Client: The site is mostly β-strand, with greasy side chains lying among polar and charged ones. How can a helical minibinder cover the former without burying the latter unpartnered? The target is a DUF4251 domain-containing protein from unclassified Chitinophagaceae.

Target sequence: MKKSSIILSLFLMATLYISAQDSTSVEAMVNAKNFSFKPHTAMLLGGGVRQLTGGFELKVSKDKLIVYLPYFGRAYSAPLDPSRGALDFTSKSFLYEATERKKGGYDVIIRPKDGSDVQQMVLLISESGSASLQINSNNRQPISYNGVISR

Starting binder: QEEEEFESFFKDQKKQFKVTAKIYRKQKKKNGDDDDKPYKNQLKSMKQQMKQFEKYLKKQLNQ

Folding the sequences together gives this model.
Amino acid sequence: MKKSSIILSLFLMATLYISAQDSTSVEAMVNAKNFSFKPHTAMLLGGGVRQLTGGFELKVSKDKLIVYLPYFGRAYSAPLDPSRGALDFTSKSFLYEATERKKGGYDVIIRPKDGSDVQQMVLLISESGSASLQINSNNRQPISYNGVISR
Amino acid sequence: QEEEEFESFFKDQKKQFKVTAKIYRKQKKKNGDDDDKPYKNQLKSMKQQMKQFEKYLKKQLNQ
Repeated sequence: MKKSSIILSLFLMATLYISAQDSTSVEAMVNAKNFSFKPHTAMLLGGGVRQLTGGFELKVSKDKLIVYLPYFGRAYSAPLDPSRGALDFTSKSFLYEATERKKGGYDVIIRPKDGSDVQQMVLLISESGSASLQINSNNRQPISYNGVISR
Repeated sequence: QEEEEFESFFKDQKKQFKVTAKIYRKQKKKNGDDDDKPYKNQLKSMKQQMKQFEKYLKKQLNQ
């Protein structure tokens, strides 16, 4: 009779607790410049969405930006140069600007300054640690990823 | 569960567009008549991406 209402209430409370705990961890990671972004999905220019296997990561630290992210050429044509592969580089000089959103989460702008082909990364991080990454490059088409951040 | 993931994904892509557009407007205002077509083309492509993705998911849901 009332057991279904109690179970539903406990489930809803558990989800709230998980969210609050994750937002505290997210704030600490973003402010300390100490986190990894691991993509699970890539969105190609031209509307394709692809699921990703593990092994890819954007690692942000105070003095390094380590990038190993998949890159797919144009979604509707054969790859022009299959050797172009992943975005795979380390930057030791980059701008990092984090802005807290009014309703929670962070907008993080990253700009490598040491000659990278990548012009800008825009990382939108939710309180739960889910994140979206957009990469603009000088010599590549833009690519987007969805994933999560963690330490 | 699937509708929640779709809504979250679309919400994130809309935010990406808004943030990118804001960056573009700031750069154009600061630099004047800087012909930075890559930013303009990026905003157009992101808008097309969002429309194509929405159509794809509508097809999957409405079979």

Consultant: That depends on both the chemistry and the reach of each side chain. The structures and binding effects I describe are predictions, not experimental findings. The starting binder, our first working design, has no reliably predicted position on the target.

Client: What do the binder mutations Q13E in helix 1 and Q49N in helix 2 do?

Consultant: That mutant is less likely to bind, by the model. One mutation adds negative charge and the other shortens an amide side chain. Neither design has a dependable pose, so contacts cannot explain the drop.

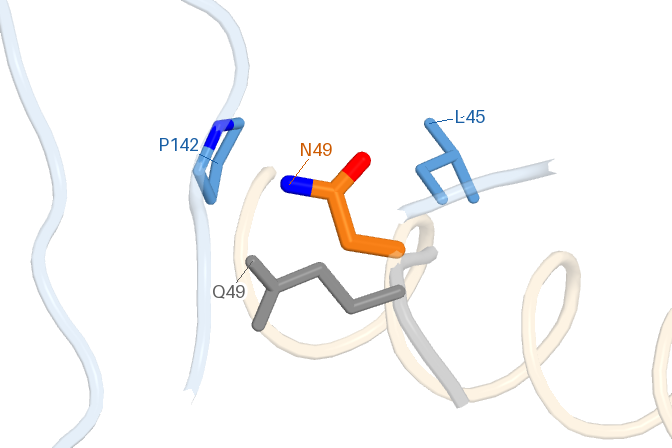
Q49N near target Leu45 and Pro142, binders superimposed, with the old side chain gray, the new one orange and target residues blue. Here and below, any dashes link polar atoms that lie close in one sampled model; the discussion ignores those that don't recur across predictions.

Client: And I23A in helix 1, with Q49T?

Consultant: Binding is again predicted to be less likely than for the working design. Alanine removes hydrophobic bulk, and β-branched threonine generally suits helices less than glutamine, but the placement remains uncertain.

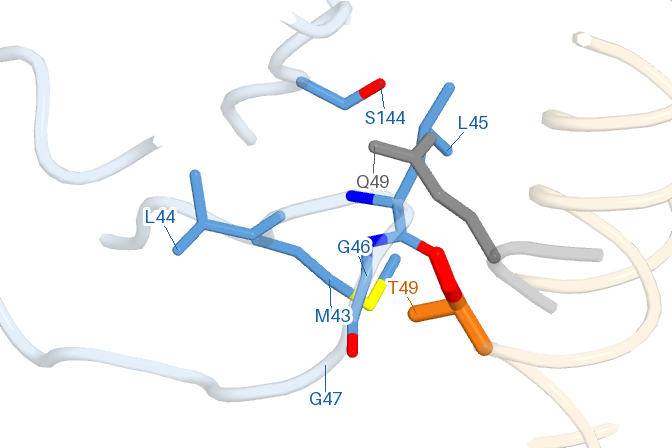
Q49T beside target Met43, Leu45 and Ser144.

Client: What about Q49R and Q52E, both in helix 2?

Consultant: The modelled chance of binding is about the same, so the working design stays. Opposite charges a helical turn apart can pair, yet no clear pose emerges.

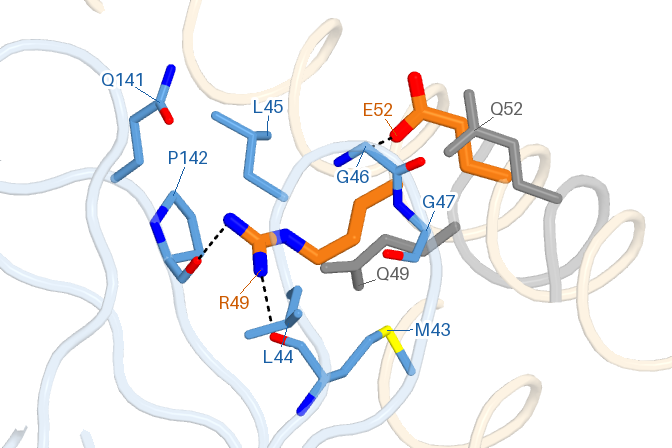
Q49R and Q52E with target Met43, Leu45, Gln141 and Pro142.

Client: How do F9L and Q16E fare in helix 1?

Consultant: They make binding less likely, by the model. An aromatic ring is lost and a neutral amide becomes an acid. Without a trustworthy pose, I cannot say which matters.

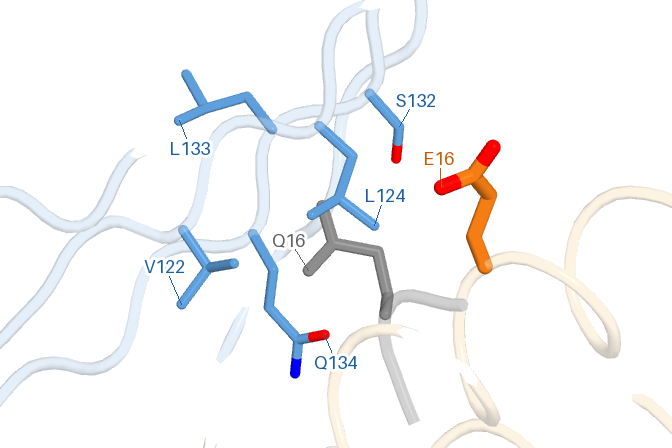
Q16E near target Val122, Leu124 and Ser132.

Client: Suppose two glutamines turn hydrophobic, with Q16I and Q49M?

Consultant: The prediction is essentially unchanged, and neither is kept. Trading hydrogen-bonding groups for greasy surface still leaves the binder without a definite position.

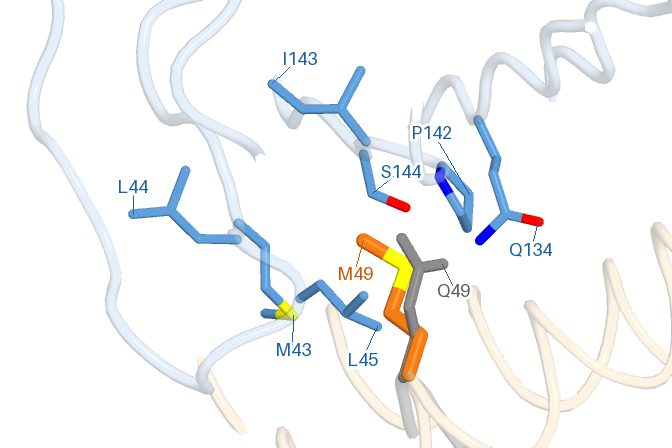
Q49M, binders superimposed, with target Met43, Leu45 and Pro142.

Client: What of V19K in helix 1, with Q52L?

Consultant: The model rates this mutant less likely to bind. Helix 1 swaps a small hydrophobe for a long cation while helix 2 loses an amide. No reliable contacts account for the result.

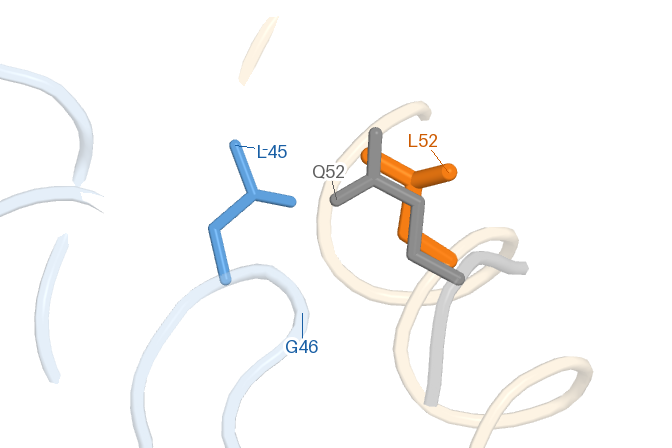
Q52L, binders superimposed, beside target Leu45 and Gly46.

Client: And an acid on each helix, Q16E and Q49D?

Consultant: Less likely to bind, by the model. Carboxylates are costly to bury without partners, though with the pose unresolved that is only a possible cause.

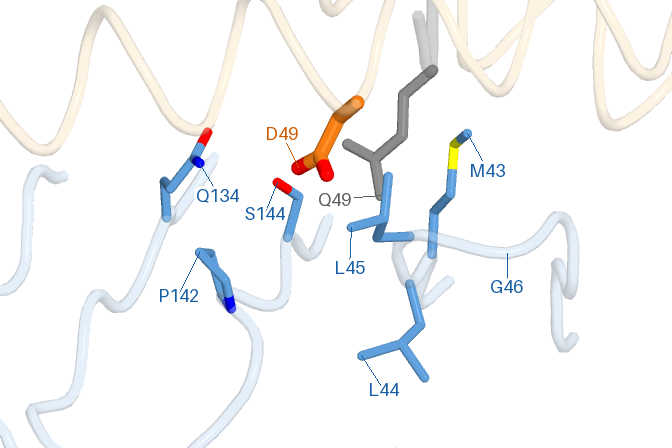
Q49D near target Met43, Leu45 and Pro142.

Client: What does Q16F do alone?

Consultant: It leaves the predicted likelihood of binding about level and is not adopted. An aromatic ring in place of the amide does not settle where the binder sits.

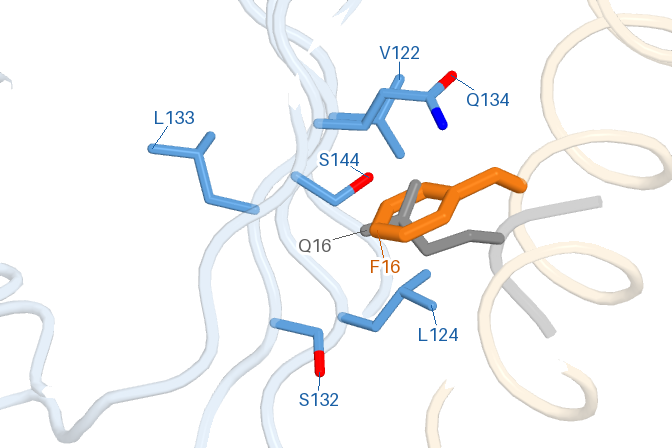
Q16F with target Val122, Leu124 and Gln134.

Client: How about Q13L with V19K?

Consultant: Binding becomes less likely in the model. Both mutants carrying Lys19 have fallen behind, but each has another mutation and neither has a credible pose, so lysine cannot take the blame alone.

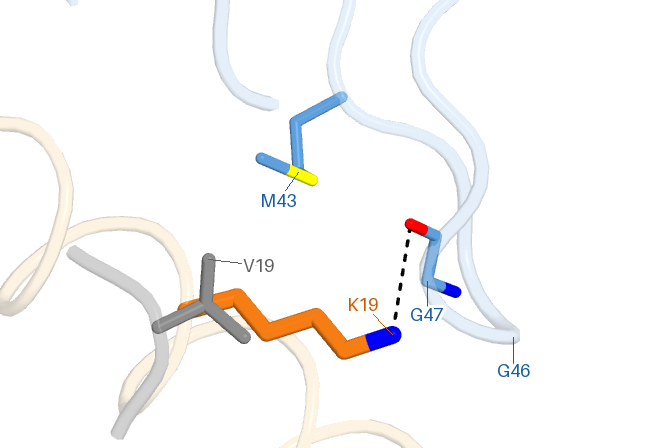
V19K, binders superimposed, near target Met43, Gly46 and Gly47.

Client: And Q16M, with Y39M in helix 2?

Consultant: The model finds it about as likely to bind as the starting sequence, which remains the working design. Flexible methionines replace an amide and a phenol, and the placement is still undetermined.

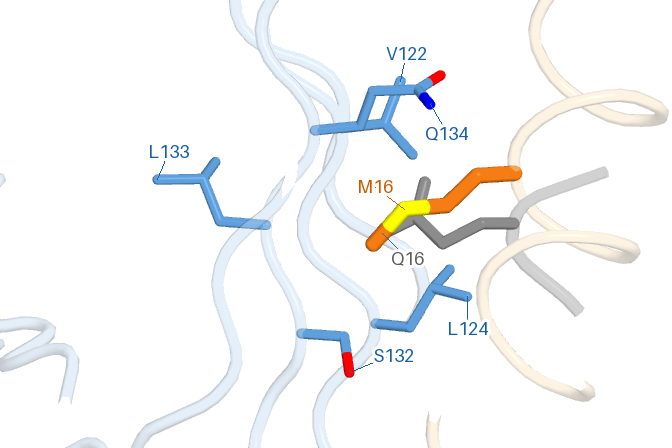
Q16M beside target Val122, Leu124 and Ser132.

Client: What happens with Q42N in helix 2?

Consultant: This mutant is more likely to bind, by the model, and becomes the working design. A well-defined pose now appears. The binder's Asn42 hydrogen-bonds to target Tyr76, Gln119 and the backbone of Ser137, and rests against target Asn136 and Pro142. Asparagine is one methylene shorter than glutamine and less flexible, so I infer that it holds the amide at a suitable distance from this polar cluster.

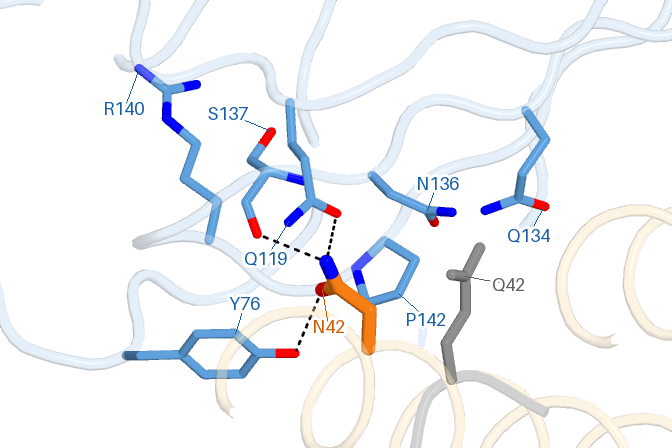
Q42N among target Tyr76, Gln119, Asn136, Ser137 and Pro142.

Client: From there, what do I23T and Q49I do?

Consultant: They make predicted binding far less likely. In the working design, Ile23 lies against target Ile109 and Gln120, while the binder's Gln49 touches target Met43 and hydrogen-bonds to the backbone of target Pro142. The mutant loses its defined pose altogether. Threonine offers less hydrophobic surface and isoleucine's side chain cannot hydrogen-bond, so either could be responsible.

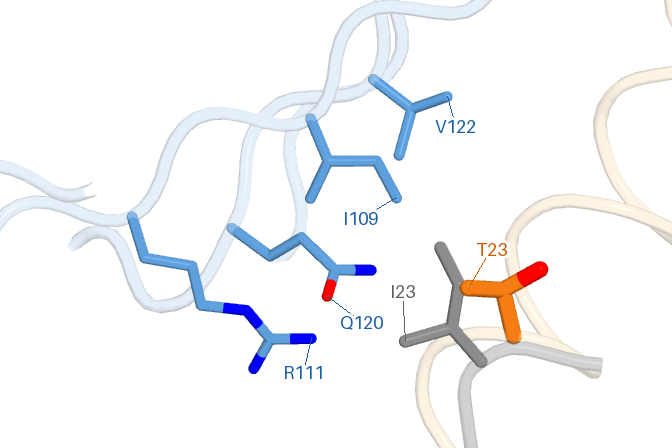
I23T, binders superimposed, with target Ile109 and Gln120.

Client: What about E5L and K15R in helix 1?

Consultant: Binding is more likely, by the model, and both are carried forward. The binder's Lys15 touches target Leu124 and sits near the like charge of target Arg101. Arg15 keeps both neighbours, packs against that arginine and adds a salt bridge to target Asp107. At binder position 5, leucine gives up glutamate's hydrogen bond to target Gln51 and finds no lasting partner.

Elsewhere, binder Tyr24 gains packing with target Gln119 and a hydrogen bond to target Asn136, and the backbone of binder Asn41 bonds to target Tyr76. Binder Asn42 loses its bond to target Gln119, and binder Gln49 leaves target Met43. The salt bridge is a plausible cause, but neither mutation is isolated.

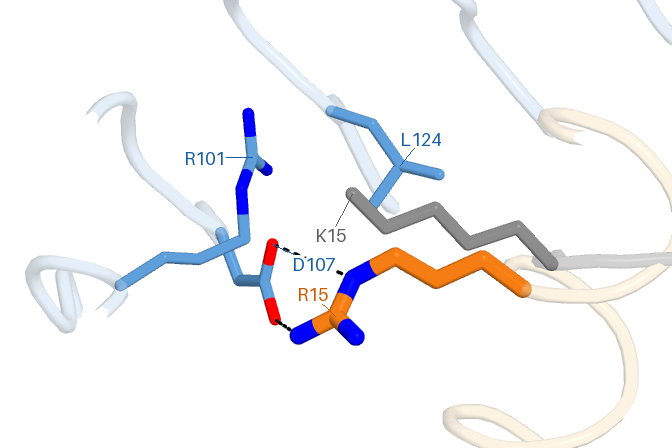
K15R with target Arg101, Asp107 and Leu124.

Client: And Y24W in helix 1, with the reversal N42Q?

Consultant: The model judges that mutant less likely to bind. Trp24 lacks the binder tyrosine's hydrogen bonds to target Gln119 and Asn136, and only grazes the surface. The binder's Gln42 bonds to target Asn136 and the backbones of Ser137 and Arg140, but binder positions 41 and 42 both lose target Tyr76. Binder Tyr39 also parts from target Gln119. Larger side chains seem to fit this cluster poorly, though their effects cannot be separated.

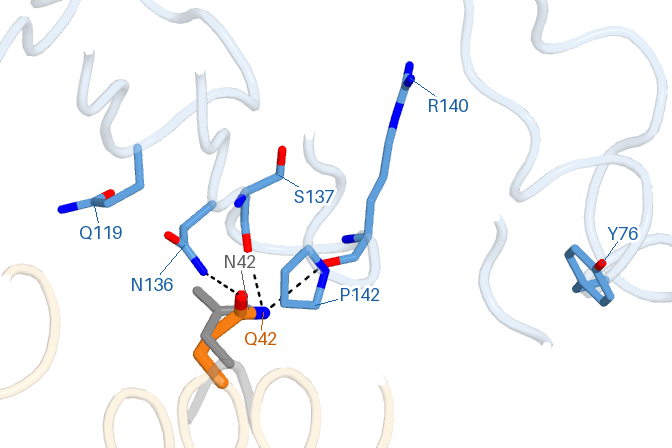
N42Q among target Tyr76, Asn136, Ser137 and Arg140.

Client: How does Q13E with Y24D turn out?

Consultant: It is far less likely to bind, by the model, and can no longer be placed reliably. The working design uses Gln13 to hydrogen-bond to target Ser144, and Tyr24 to reach target Gln119 and Asn136. Carboxylates cannot donate hydrogen bonds, and aspartate is much shorter than tyrosine, so both attachments may suffer.

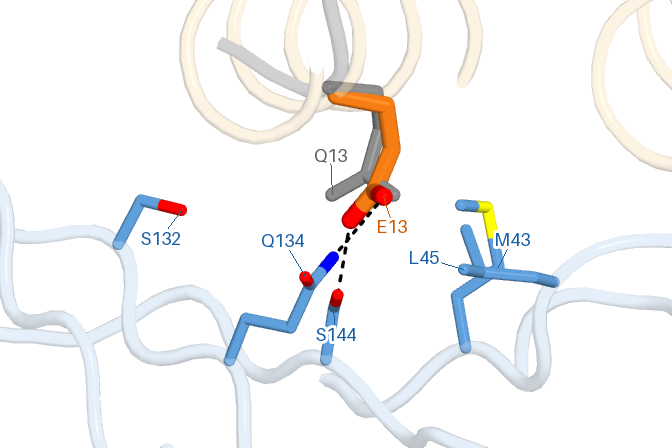
Q13E near target Met43, Gln134 and Ser144.

Client: What do D12N and Q27L do in helix 1?

Consultant: Together they make binding more likely in the model, and both join the working design. The binder's Asn12 keeps aspartate's contact with target Ser132 and adds a hydrogen bond to target Asn146, perhaps because an amide can donate as well as accept. Where binder Gln27 only brushes target Arg111 and Gln120, Leu27 settles against that arginine, whose stem offers nonpolar surface. Binder Leu5 now meets target Thr41, and binder Phe9 gains target Ala42 and Ser144. The credit belongs to the pair.

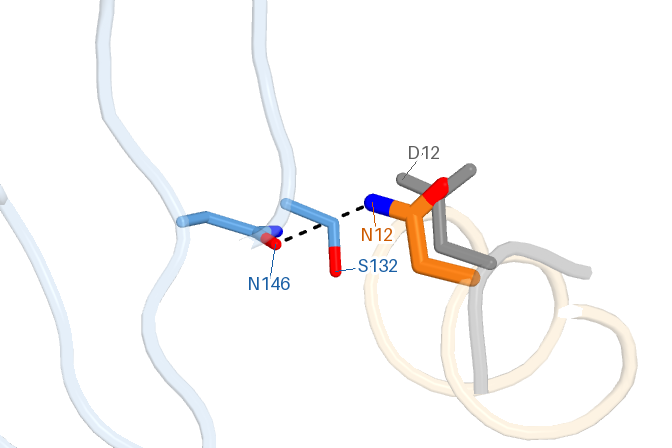
D12N with target Ser132 and Asn146.

Client: And I23V, with F53H in helix 2?

Consultant: Predicted binding is about as likely as before, so neither is kept. The binder's Val23 holds target Ile109 but loses Gln120, while binder Val19 picks up target Ile109 and Val122. Binder His53 retains target Met43 and exchanges packing on target Gly47 and Val49 for a hydrogen bond to that glycine's backbone. Binder Gln13 loses its bonds to target Gln134 and Ser144, and binder Gln49 leaves target Leu45. Gains and losses appear to cancel.

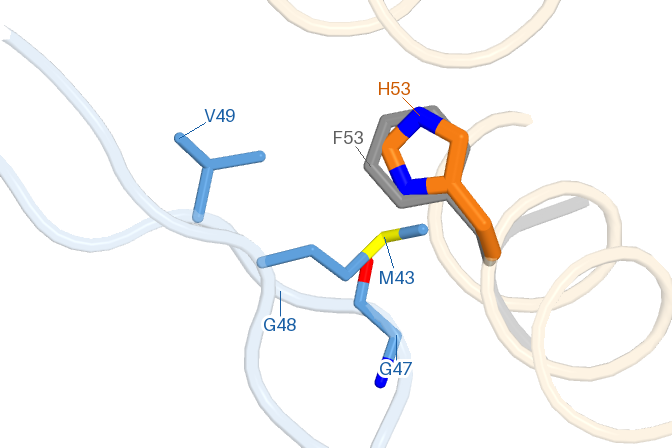
F53H beside target Met43, Gly47, Gly48 and Val49.

Client: What does Q16F do in the present working design?

Consultant: Here the model makes binding far less likely. The binder's Gln16 packs against target Val122, Leu124 and Gln134 while hydrogen-bonding to the backbones of target Val122 and Ser132 and to that serine's side chain. Phenylalanine covers the same patch but makes none of those bonds, probably leaving polar groups unpartnered. Nearby contacts shift too: target Met43 gains binder Phe6 and loses binder Gln13. The same mutation may be neutral in the starting binder because there is no settled interface to disrupt.

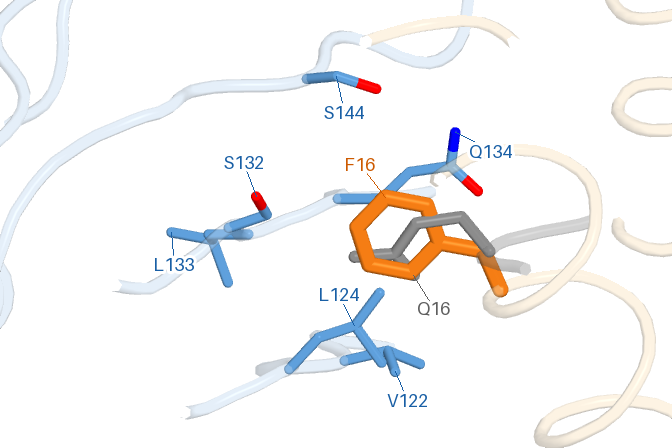
Q16F with target Val122, Leu124, Ser132 and Gln134.

Client: And N42L?

Consultant: By the model, this mutant is far less likely to bind. Leucine is close to asparagine in size, yet keeps only the packing against target Asn136, losing target Pro142 and the hydrogen bonds to Tyr76 and Ser137. Binder Tyr24 also lets go of target Gln119, and binder Ile23 of target Gln120, although binder Val19 gains target Val122. This suggests that the amide helps position its neighbours as well as itself.

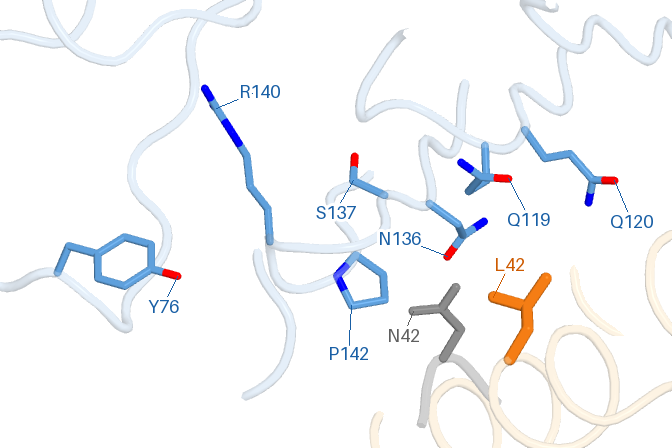
N42L among target Tyr76, Gln119, Asn136 and Pro142.

Client: Which design comes out best overall?

Consultant: The one carrying E5L, D12N, K15R, Q27L and Q42N. By the model, it is far more likely to bind than the start, and its interface is confidently predicted.

Final binder: QEEELFESFFKNQKRQFKVTAKIYRKLKKKNGDDDDKPYKNNLKSMKQQMKQFEKYLKKQLNQ

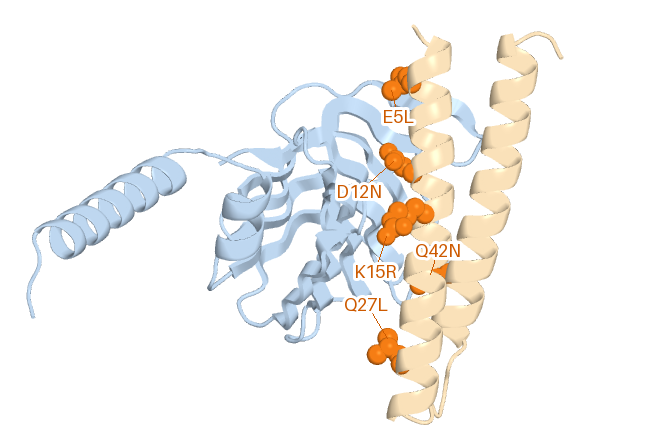
The final complex, with the target pale blue, the binder pale orange and side chains that differ from the start as orange spheres.

Client: So what does this target want from a binder?

Consultant: The predictions favor neutral amides that can reach the target's backbone. The clearest cases, each isolated by a single mutation, are binder Asn42, between target Tyr76 and Ser137, and binder Gln16, at target Val122 and Ser132. Paired mutations give weaker support to hydrogen-bonding side chains at binder positions 12, 13, 24 and 49, and to arginine at 15 facing target Asp107.

Around these, the modelled interface uses hydrophobic packing: binder Phe9 and Phe53 on target Met43 and Val49, binder Met46 on target Pro142, binder Ile23 on target Ile109, and binder Leu27 on target Arg111. There is some latitude here, since valine at 23 and histidine at 53 are tolerated together.

The predictions argue against acids at binder positions 13 and 24 together, and against enlarging 24 and 42 together. Above all, avoid replacing the amides at 16 and 42 with hydrophobes, which can still touch the site but cannot supply its hydrogen bonds.